# Side-chain substitutions in a minibinder against PduA

The target was the bacterial microcompartment shell protein PduA.

Target sequence: MQQEALGMVETKGLTAAIEAADAMVKSANVMLVGYEKIGSGLVTVIVRGDVGAVKAATDAGAAAARNVGEVKAVHVIPRPHTDVEKILPKGISQ

Starting binder sequence: SAKERERNEDEMEEMLNELFAFVRKFFRKSIPAQKYMNKVIIKKFRDILRANGGNLTPKQIKEFKAEMMRYMKDNPAEIIAKGEADAAAKAQ

In silico complex, binder last:
Amino acid sequence: MQQEALGMVETKGLTAAIEAADAMVKSANVMLVGYEKIGSGLVTVIVRGDVGAVKAATDAGAAAARNVGEVKAVHVIPRPHTDVEKILPKGISQ
Amino acid sequence: SAKERERNEDEMEEMLNELFAFVRKFFRKSIPAQKYMNKVIIKKFRDILRANGGNLTPKQIKEFKAEMMRYMKDNPAEIIAKGEADAAAKAQ
Repeated sequence: MQQEALGMVETKGLTAAIEAADAMVKSANVMLVGYEKIGSGLVTVIVRGDVGAVKAATDAGAAAARNVGEVKAVHVIPRPHTDVEKILPKGISQ
Repeated sequence: SAKERERNEDEMEEMLNELFAFVRKFFRKSIPAQKYMNKVIIKKFRDILRANGGNLTPKQIKEFKAEMMRYMKDNPAEIIAKGEADAAAKAQ
């Protein structure tokens, strides 16, 4: 089966992450997978969907997050390997 | 202090992840309903965060979670229908 793309927006703090998540799910047909926090106040929002939707979502999410805080990273994996499902939010975001 | 804000953020993040897990289980048979509820939760949480200067008390966090769970439990058919309508609109 075709694997969905992964999109990630990492922010400093939850407030910016929530702004990113809101923009992401409003702007594109993506599924919110979850939030992952690695120490130092960094929070990562993870979404899945088709690659075009994920790219649109991460662009919109990063822009919204930058309006209220700092975006530390944006990452899109267009065709993740089938075993990427085992890369859980723990420790992968940094 | 910044450390107190971090503790509240940890608690808020944990509550959100618990809510999203509940959504996935409660609406397991309808991906559109899950997407709709995720949008509702995020928008309402964003709005209450803005109204409270980016921070919530533990009581407010618990009340938000309870309100969202009650909404889902009281309105499952409506949420499924709204999710399906959203999915149909995006398919055009």

All structures were computed rather than measured, as was every judgment that a substitution strengthened, weakened or preserved binding.

## Polar side chains on binder helices 1 and 2

With E13→D/R46→N, the modelled complex seemed far more loosely bound than with the starting design, which served as the baseline. On helix 1, E13 had rested against target Y35 and K37 and hydrogen-bonded to the K37 backbone. On helix 2, R46 had lain across target I18 and formed salt bridges with E19 and D22. Both replacements were shorter, but the candidate could not be placed reliably on the target, so its contacts were uncertain and neither substitution could be blamed alone. Both were discarded.

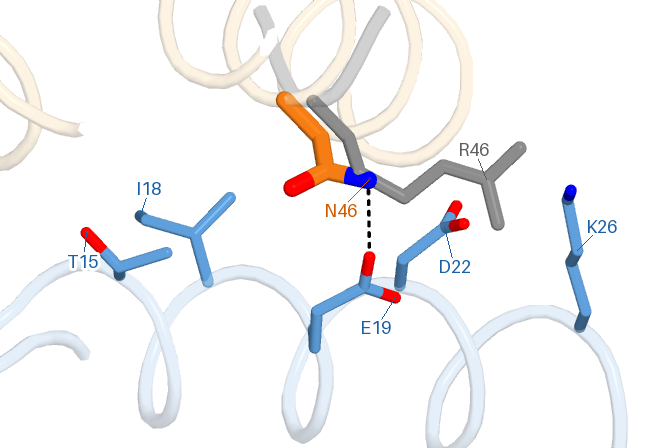
R46→N is shown with the old side chain in gray, the new one in orange, and target T15, I18, E19, D22 and K26 in blue. Dashes in these pictures mark polar contacts in a single prediction; a bond that most other predictions lack is treated as absent in the text.

In the K35→V candidate, the predicted association with the target was weaker than in the baseline. This helix 2 lysine had hydrogen-bonded to target N29 and packed against M31. Valine only grazed M31, and binder K90 also lost its packing against target N29. A short, branched side chain probably lacked the reach for this site, and lysine was retained.

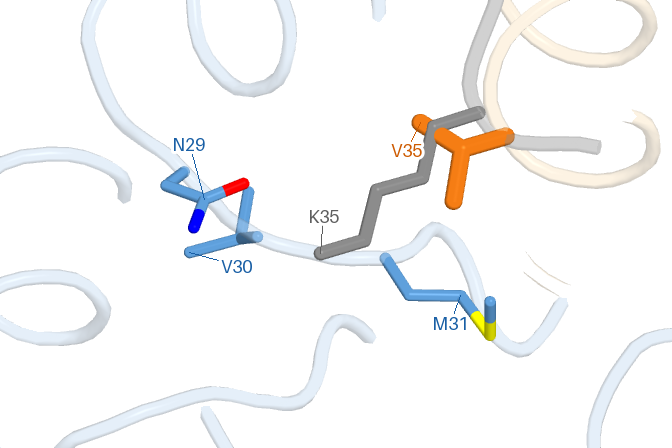
K35→V is shown beside target N29, V30 and M31.

Carrying N17→L/R46→A, the candidate was predicted to be a weaker binder than the baseline. On helix 1, leucine gave up the asparagine's hydrogen bond to the target Y35 backbone and merely brushed the surface. Alanine at position 46 still touched target D22 but lost the arginine's salt bridges and its contact with I18. New interactions, including a salt bridge from binder R50 to target D22, apparently did not compensate. The two effects could not be separated, and the pair was dropped.

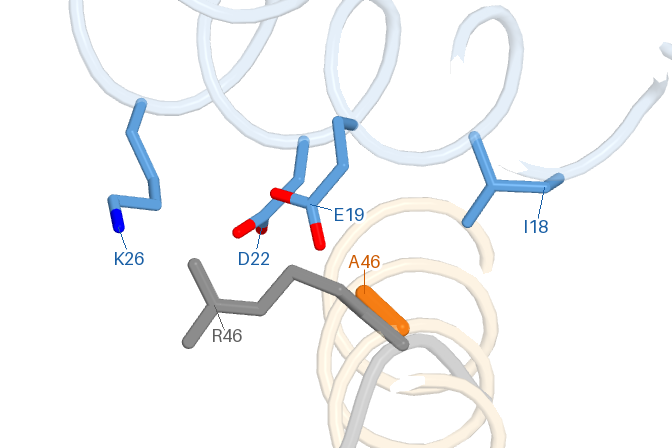
R46→A is shown with target I18, E19, D22 and K26.

When D10→Y was introduced, the computed verdict for binding was essentially no change. The helix 1 aspartate had both packed against target K37 and formed a salt bridge with it, whereas tyrosine kept only the packing. The charge pair therefore seemed to contribute little, as is common where water competes for surface charges. The baseline kept D10.

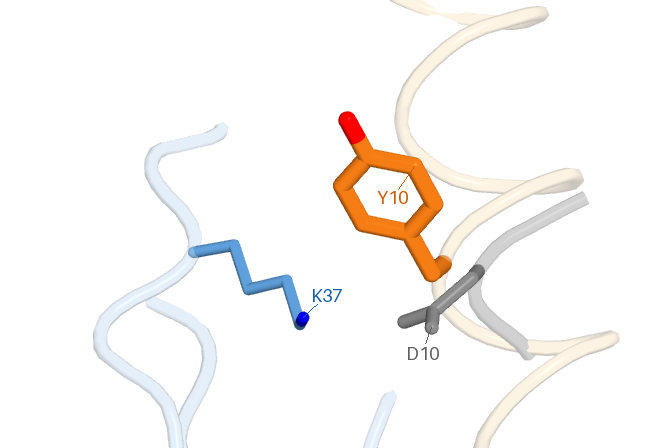
D10→Y is shown next to target K37.

## The target surface from D22 to M31

The predictions gave reason to expect that K43→A/K90→R made binding stronger. Position 43, on helix 2, hardly reached target D22 as either lysine or alanine. On helix 4, K90 had hydrogen-bonded to the target A28 backbone and leaned on N29. Arginine preserved these contacts, packed against A28 and added a hydrogen bond to the target V25 backbone.

Arginine's broad guanidinium group can donate to several backbone carbonyls at once, which may have suited the end of this target helix, although neither substitution was tested alone. Both were carried into the new baseline.

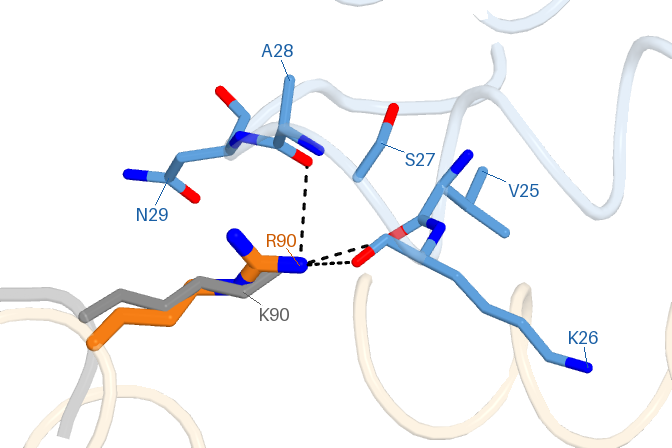
K90→R is shown with the target segment from V25 to N29.

With K39→Y, the modelled complex seemed more loosely bound. The helix 2 lysine had packed against target V25, whereas tyrosine lay against K26. Binder N38 also lost its packing against target L32, as did binder R90 against target N29. The bulky ring may have disturbed the seating of nearby side chains, and K39 stayed.

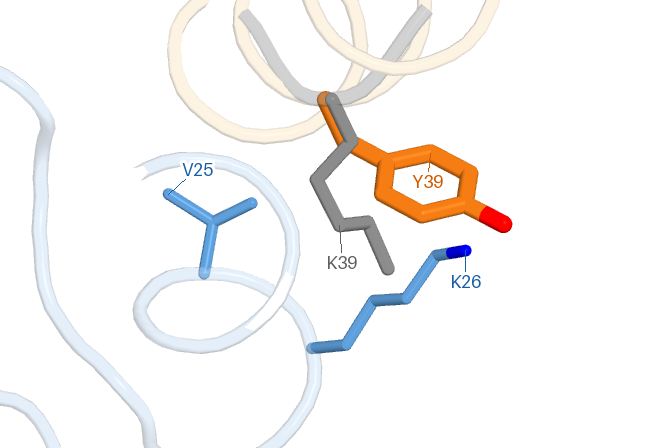
K39→Y is shown beside target V25 and K26.

In the K35→Q candidate, predicted binding was about as strong as in the baseline. Glutamine kept the packing against target M31 but lost the hydrogen bond to N29, which bonded to binder R90 instead. Together with the valine result, this suggested that position 35 needed enough length to reach M31 more than it needed a positive charge. With no clear gain, the substitution was not adopted.

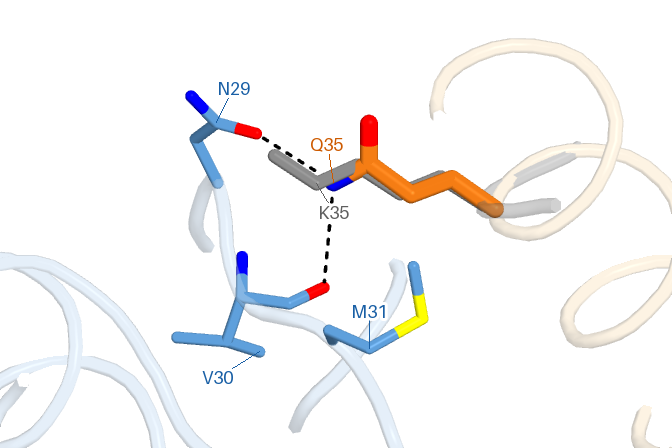
K35→Q is shown with target N29, V30 and M31.

## The target helix from L14 to K26 and the surface around Y35

Carrying M12→Q, the candidate was expected to bind more weakly than the baseline. Both side chains packed against target L14 from helix 1, so the contacts alone did not explain the difference. A plausible reason was that glutamine set a polar amide against a leucine better served by nonpolar methionine. M12 was retained.

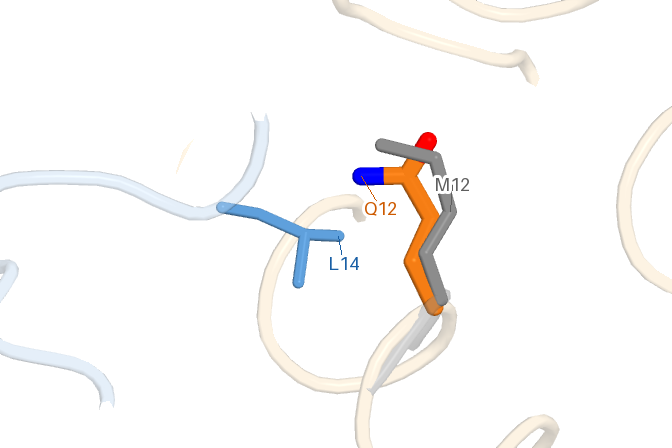
M12→Q is shown next to target L14.

When N17→K was introduced, the prediction was for no appreciable change in binding. Asparagine had packed against target Y35 and hydrogen-bonded to its backbone, while lysine only skimmed Y35 and E36. Elsewhere, binder F45 gained contact with target L14. The hydrogen bond thus appeared dispensable, or at least replaceable, and the baseline remained as it was.

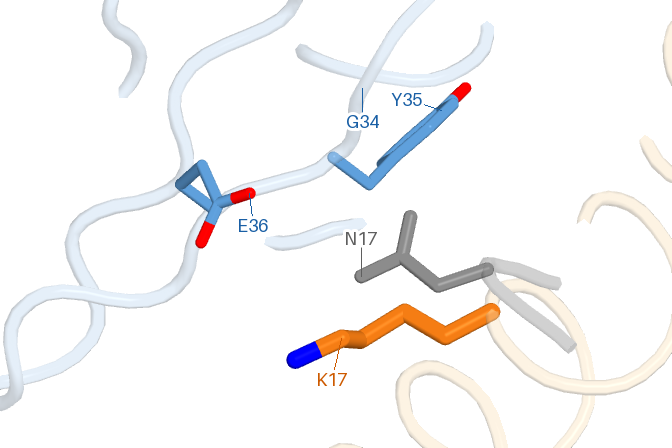
N17→K is shown alongside target G34, Y35 and E36.

There was reason to expect that R46→I made binding much weaker. Isoleucine still packed against target I18, E19 and D22, but it could not form the arginine's salt bridges with the two acids. Target I18 also lost contact with binder L49 while gaining it with binder L16. This single substitution suggested that covering the acidic patch was not enough without a complementary charge, even though that charge sat close to target K26. R46 stayed.

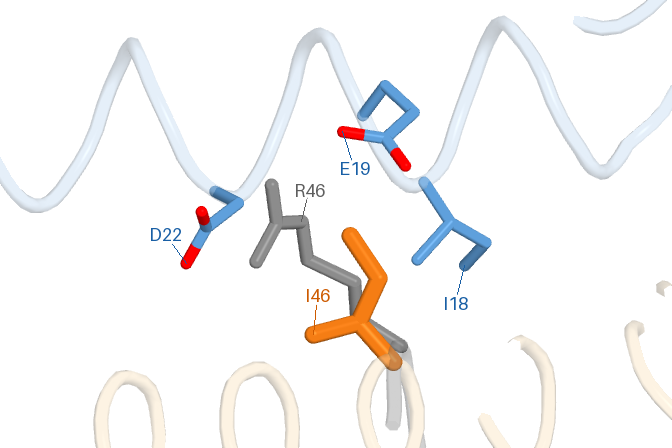
R46→I is shown with target I18, E19 and D22.

With L16→K/R24→E, both on helix 1, the computed complex seemed far more loosely bound. Lysine kept the leucine's contact with target Y35 but brought a charge to a formerly nonpolar position. R24 had hydrogen-bonded to the target G91 backbone and packed against I92, whereas glutamate found no lasting partner. The hydrogen bond from binder N17 to target Y35 also disappeared. Either substitution could have caused the decline, and neither was kept.

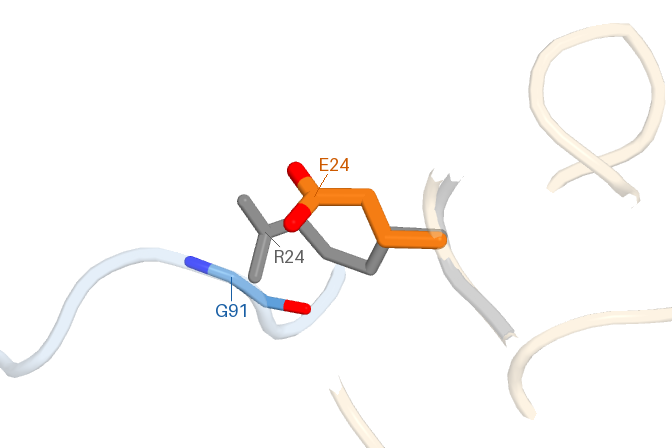
R24→E is shown near target G91, with the old binder laid onto the new pose.

In the K39→E/R46→Y candidate, the predicted association was far weaker than in the baseline. K39 had rested on target V25, and R46 had paired with target E19 and D22. No dependable arrangement of the new complex emerged, so its contacts could not be read. Removing two positive charges from helix 2 and adding a negative one plausibly worked against the target's acidic patch. The pair was discarded.

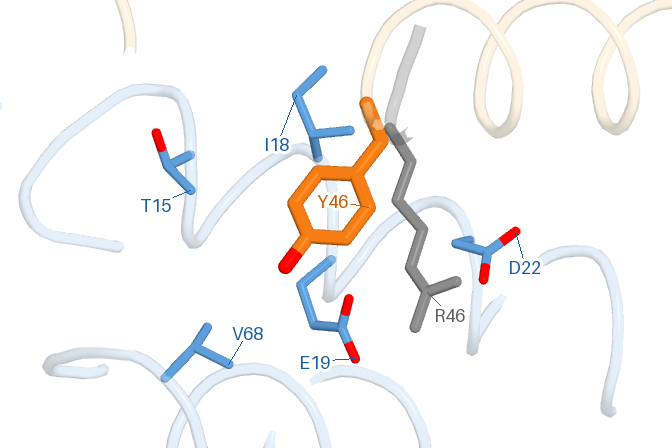
R46→Y is shown with target T15, I18, E19, D22 and V68.

Carrying L49→M, the candidate was predicted to bind much as the baseline did. The helix 2 leucine had packed against target I18, while methionine reached L14 and T15 instead. One nonpolar side chain apparently served as well as the other despite the change of partners, and L49 was left in place.

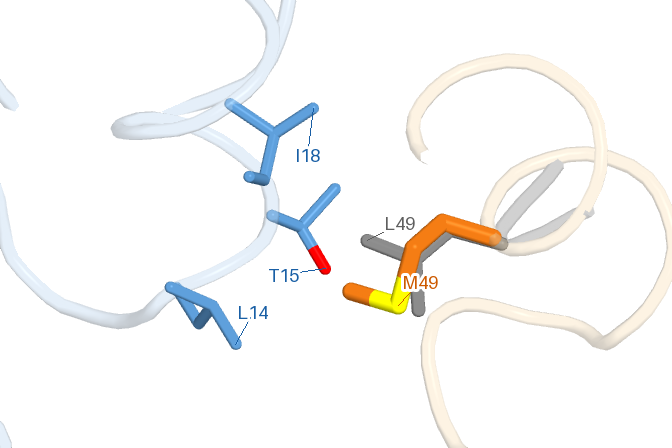
L49→M is shown beside target L14, T15 and I18.

## Binder helix 1 against the target's strands

When E13→I was introduced, the computed verdict for binding was improvement. In the baseline of that stage, glutamate packed only against target K37. Isoleucine retained that contact and also met target L14, Y35 and V43. These side chains offered a largely nonpolar surface, which probably suited a branched hydrocarbon better than a carboxylate that is costly to remove from water. The candidate became the baseline.

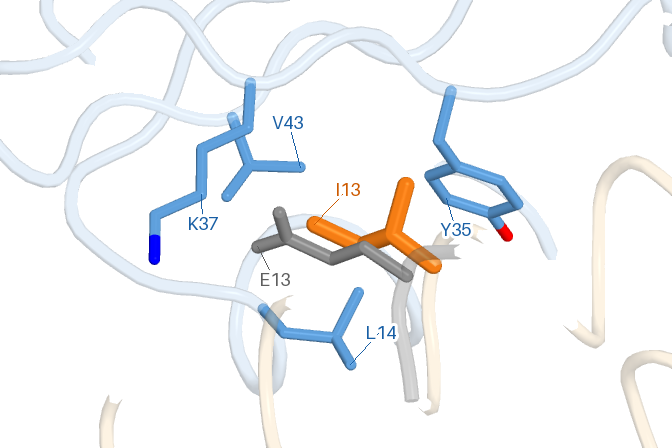
E13→I is shown among target L14, Y35, K37 and V43.

There was reason to expect that D10→R made binding neither stronger nor weaker. Arginine lost the salt bridge to target K37 but still packed against it, and binder E6 came into contact with the same lysine. That even a charge reversal was tolerated agreed with the earlier tyrosine result. D10 was retained.

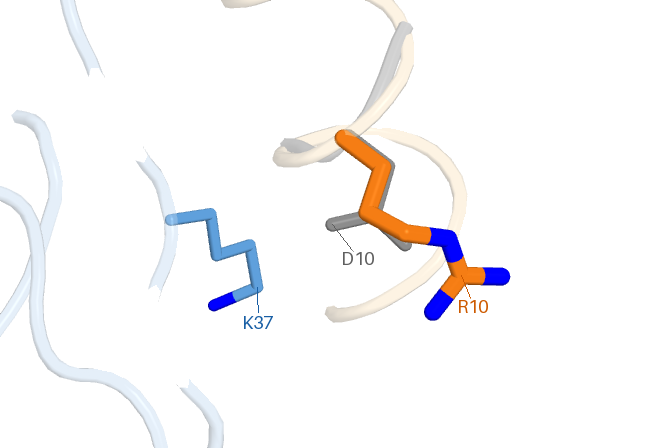
D10→R is shown next to target K37.

With F20→T, the modelled complex seemed far more tightly bound. Phenylalanine had packed against target L32 and Y35, whereas threonine touched only L32. On helix 2, I42 exchanged contact with target Y35 for V25, and F45 gained contact with target L14. Binder R24 and N38 lost hydrogen bonds to the target backbone at V33 and L32, respectively.

These mixed changes did not readily explain so large a gain. One possibility was that removing the bulky ring let the two helices settle more comfortably on the target. T20 was carried into the baseline.

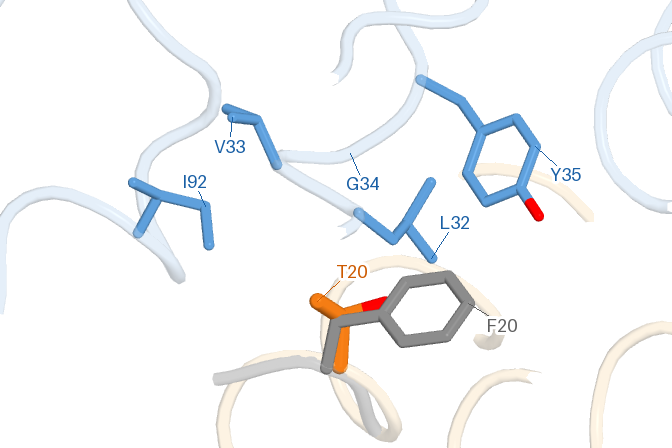
F20→T is shown with target L32, V33, G34, Y35 and I92.

In a candidate that repeated D10→R on this new baseline, predicted binding was again about as strong as without it. As before, packing against target K37 survived and the salt bridge did not. Position 10 thus seemed indifferent to charge with either residue at position 20, and aspartate stayed.

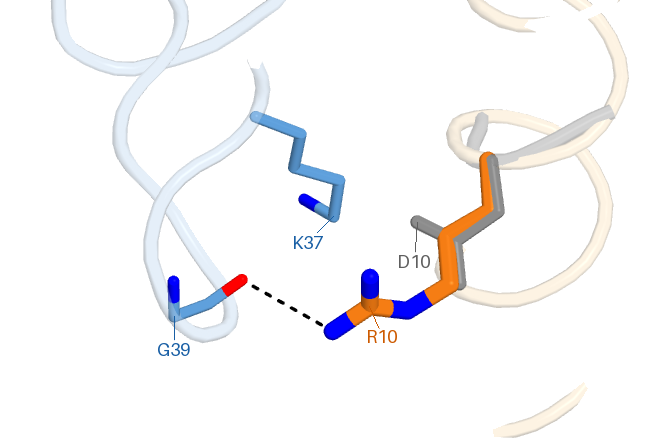
D10→R is shown beside target K37 and G39.

## The isoleucines of binder helix 2

Carrying I31→P, the candidate was expected to bind about as well as the baseline. Isoleucine had packed against target M31, which proline scarcely reached, while binder R24 regained its hydrogen bond to the target V33 backbone. Proline often disrupts helices, but it was probably tolerated here because the position lay near the start of helix 2, where its missing amide hydrogen matters little. The substitution was not adopted.

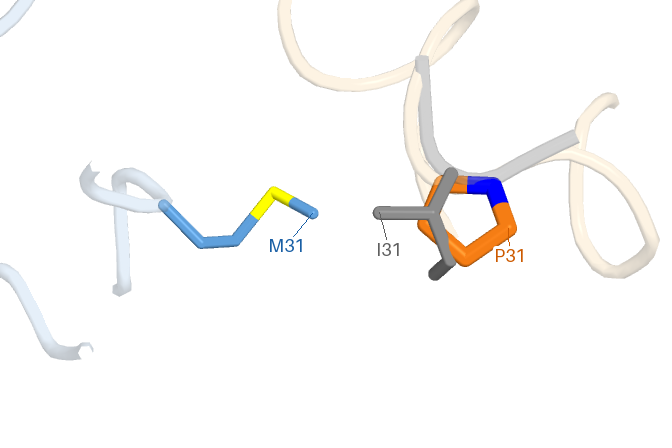
I31→P is shown next to target M31.

When I42→T was introduced, the predicted result for binding was little or no change. Isoleucine had touched target A21, D22, V25 and L32, while the smaller threonine kept only A21 and D22. Binder T20 also lost contact with target L32. The contacts did not explain why these losses cost so little, a reminder that a well-connected residue need not be essential. I42 remained.

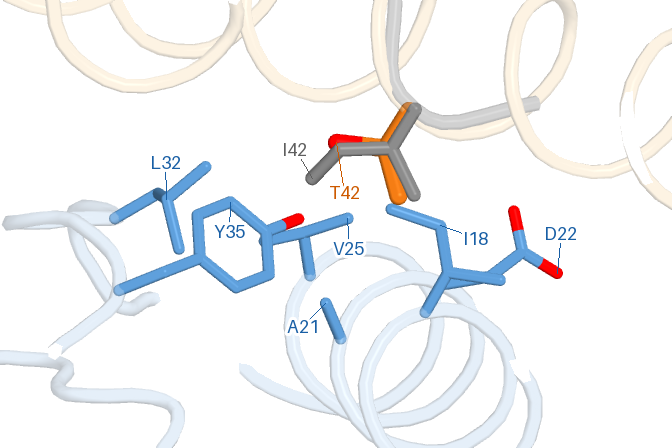
I42→T is shown among target I18, A21, D22, V25, L32 and Y35.

## The interface as a whole

The best design overall carried E13→I/F20→T/K43→A/K90→R and was predicted to bind far better than the starting design.

Final binder sequence: SAKERERNEDEMIEMLNELTAFVRKFFRKSIPAQKYMNKVIIAKFRDILRANGGNLTPKQIKEFKAEMMRYMKDNPAEIIAKGEADAAARAQ

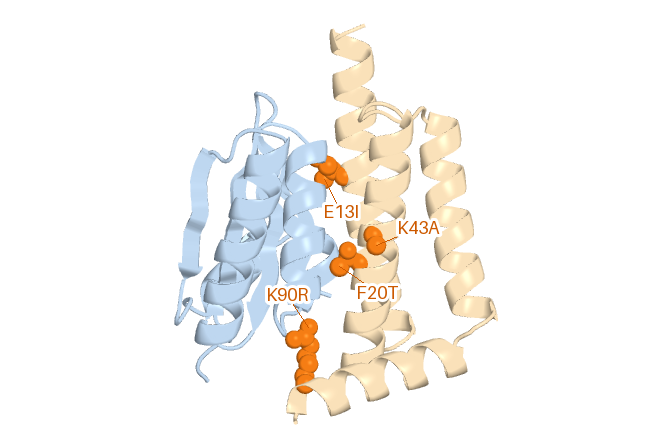
The whole final complex is shown with the target in pale blue, the binder in pale orange, and the side chains that differ from the start as orange spheres.

The predictions favored a binder that met the target's nonpolar surface around L14, I18, Y35 and V43 with nonpolar side chains. The clearest evidence came from methionine at binder position 12 and isoleucine at 13, while binder L16, F45 and L49 completed that contact. At position 20, facing target L32, the small threonine was strongly preferred to phenylalanine.

Against the target's acidic patch, the predictions favored arginine at binder position 46. In the final model it paired with target D22, while binder R50 paired with target E19. They also favored lysine over tyrosine at position 39, a long side chain such as lysine or glutamine at 35, and arginine at 90 together with alanine at 43. Binder positions 10, 17, 31, 42 and 49 accepted the single substitutions tried with little predicted effect.

The changes to avoid, according to the predictions, were a polar amide at binder position 12, a short branched residue at 35, an aromatic ring at 20 or 39, and the combination L16→K/R24→E. The most consistent warning concerned binder R46, since every candidate that replaced it was predicted to bind more weakly.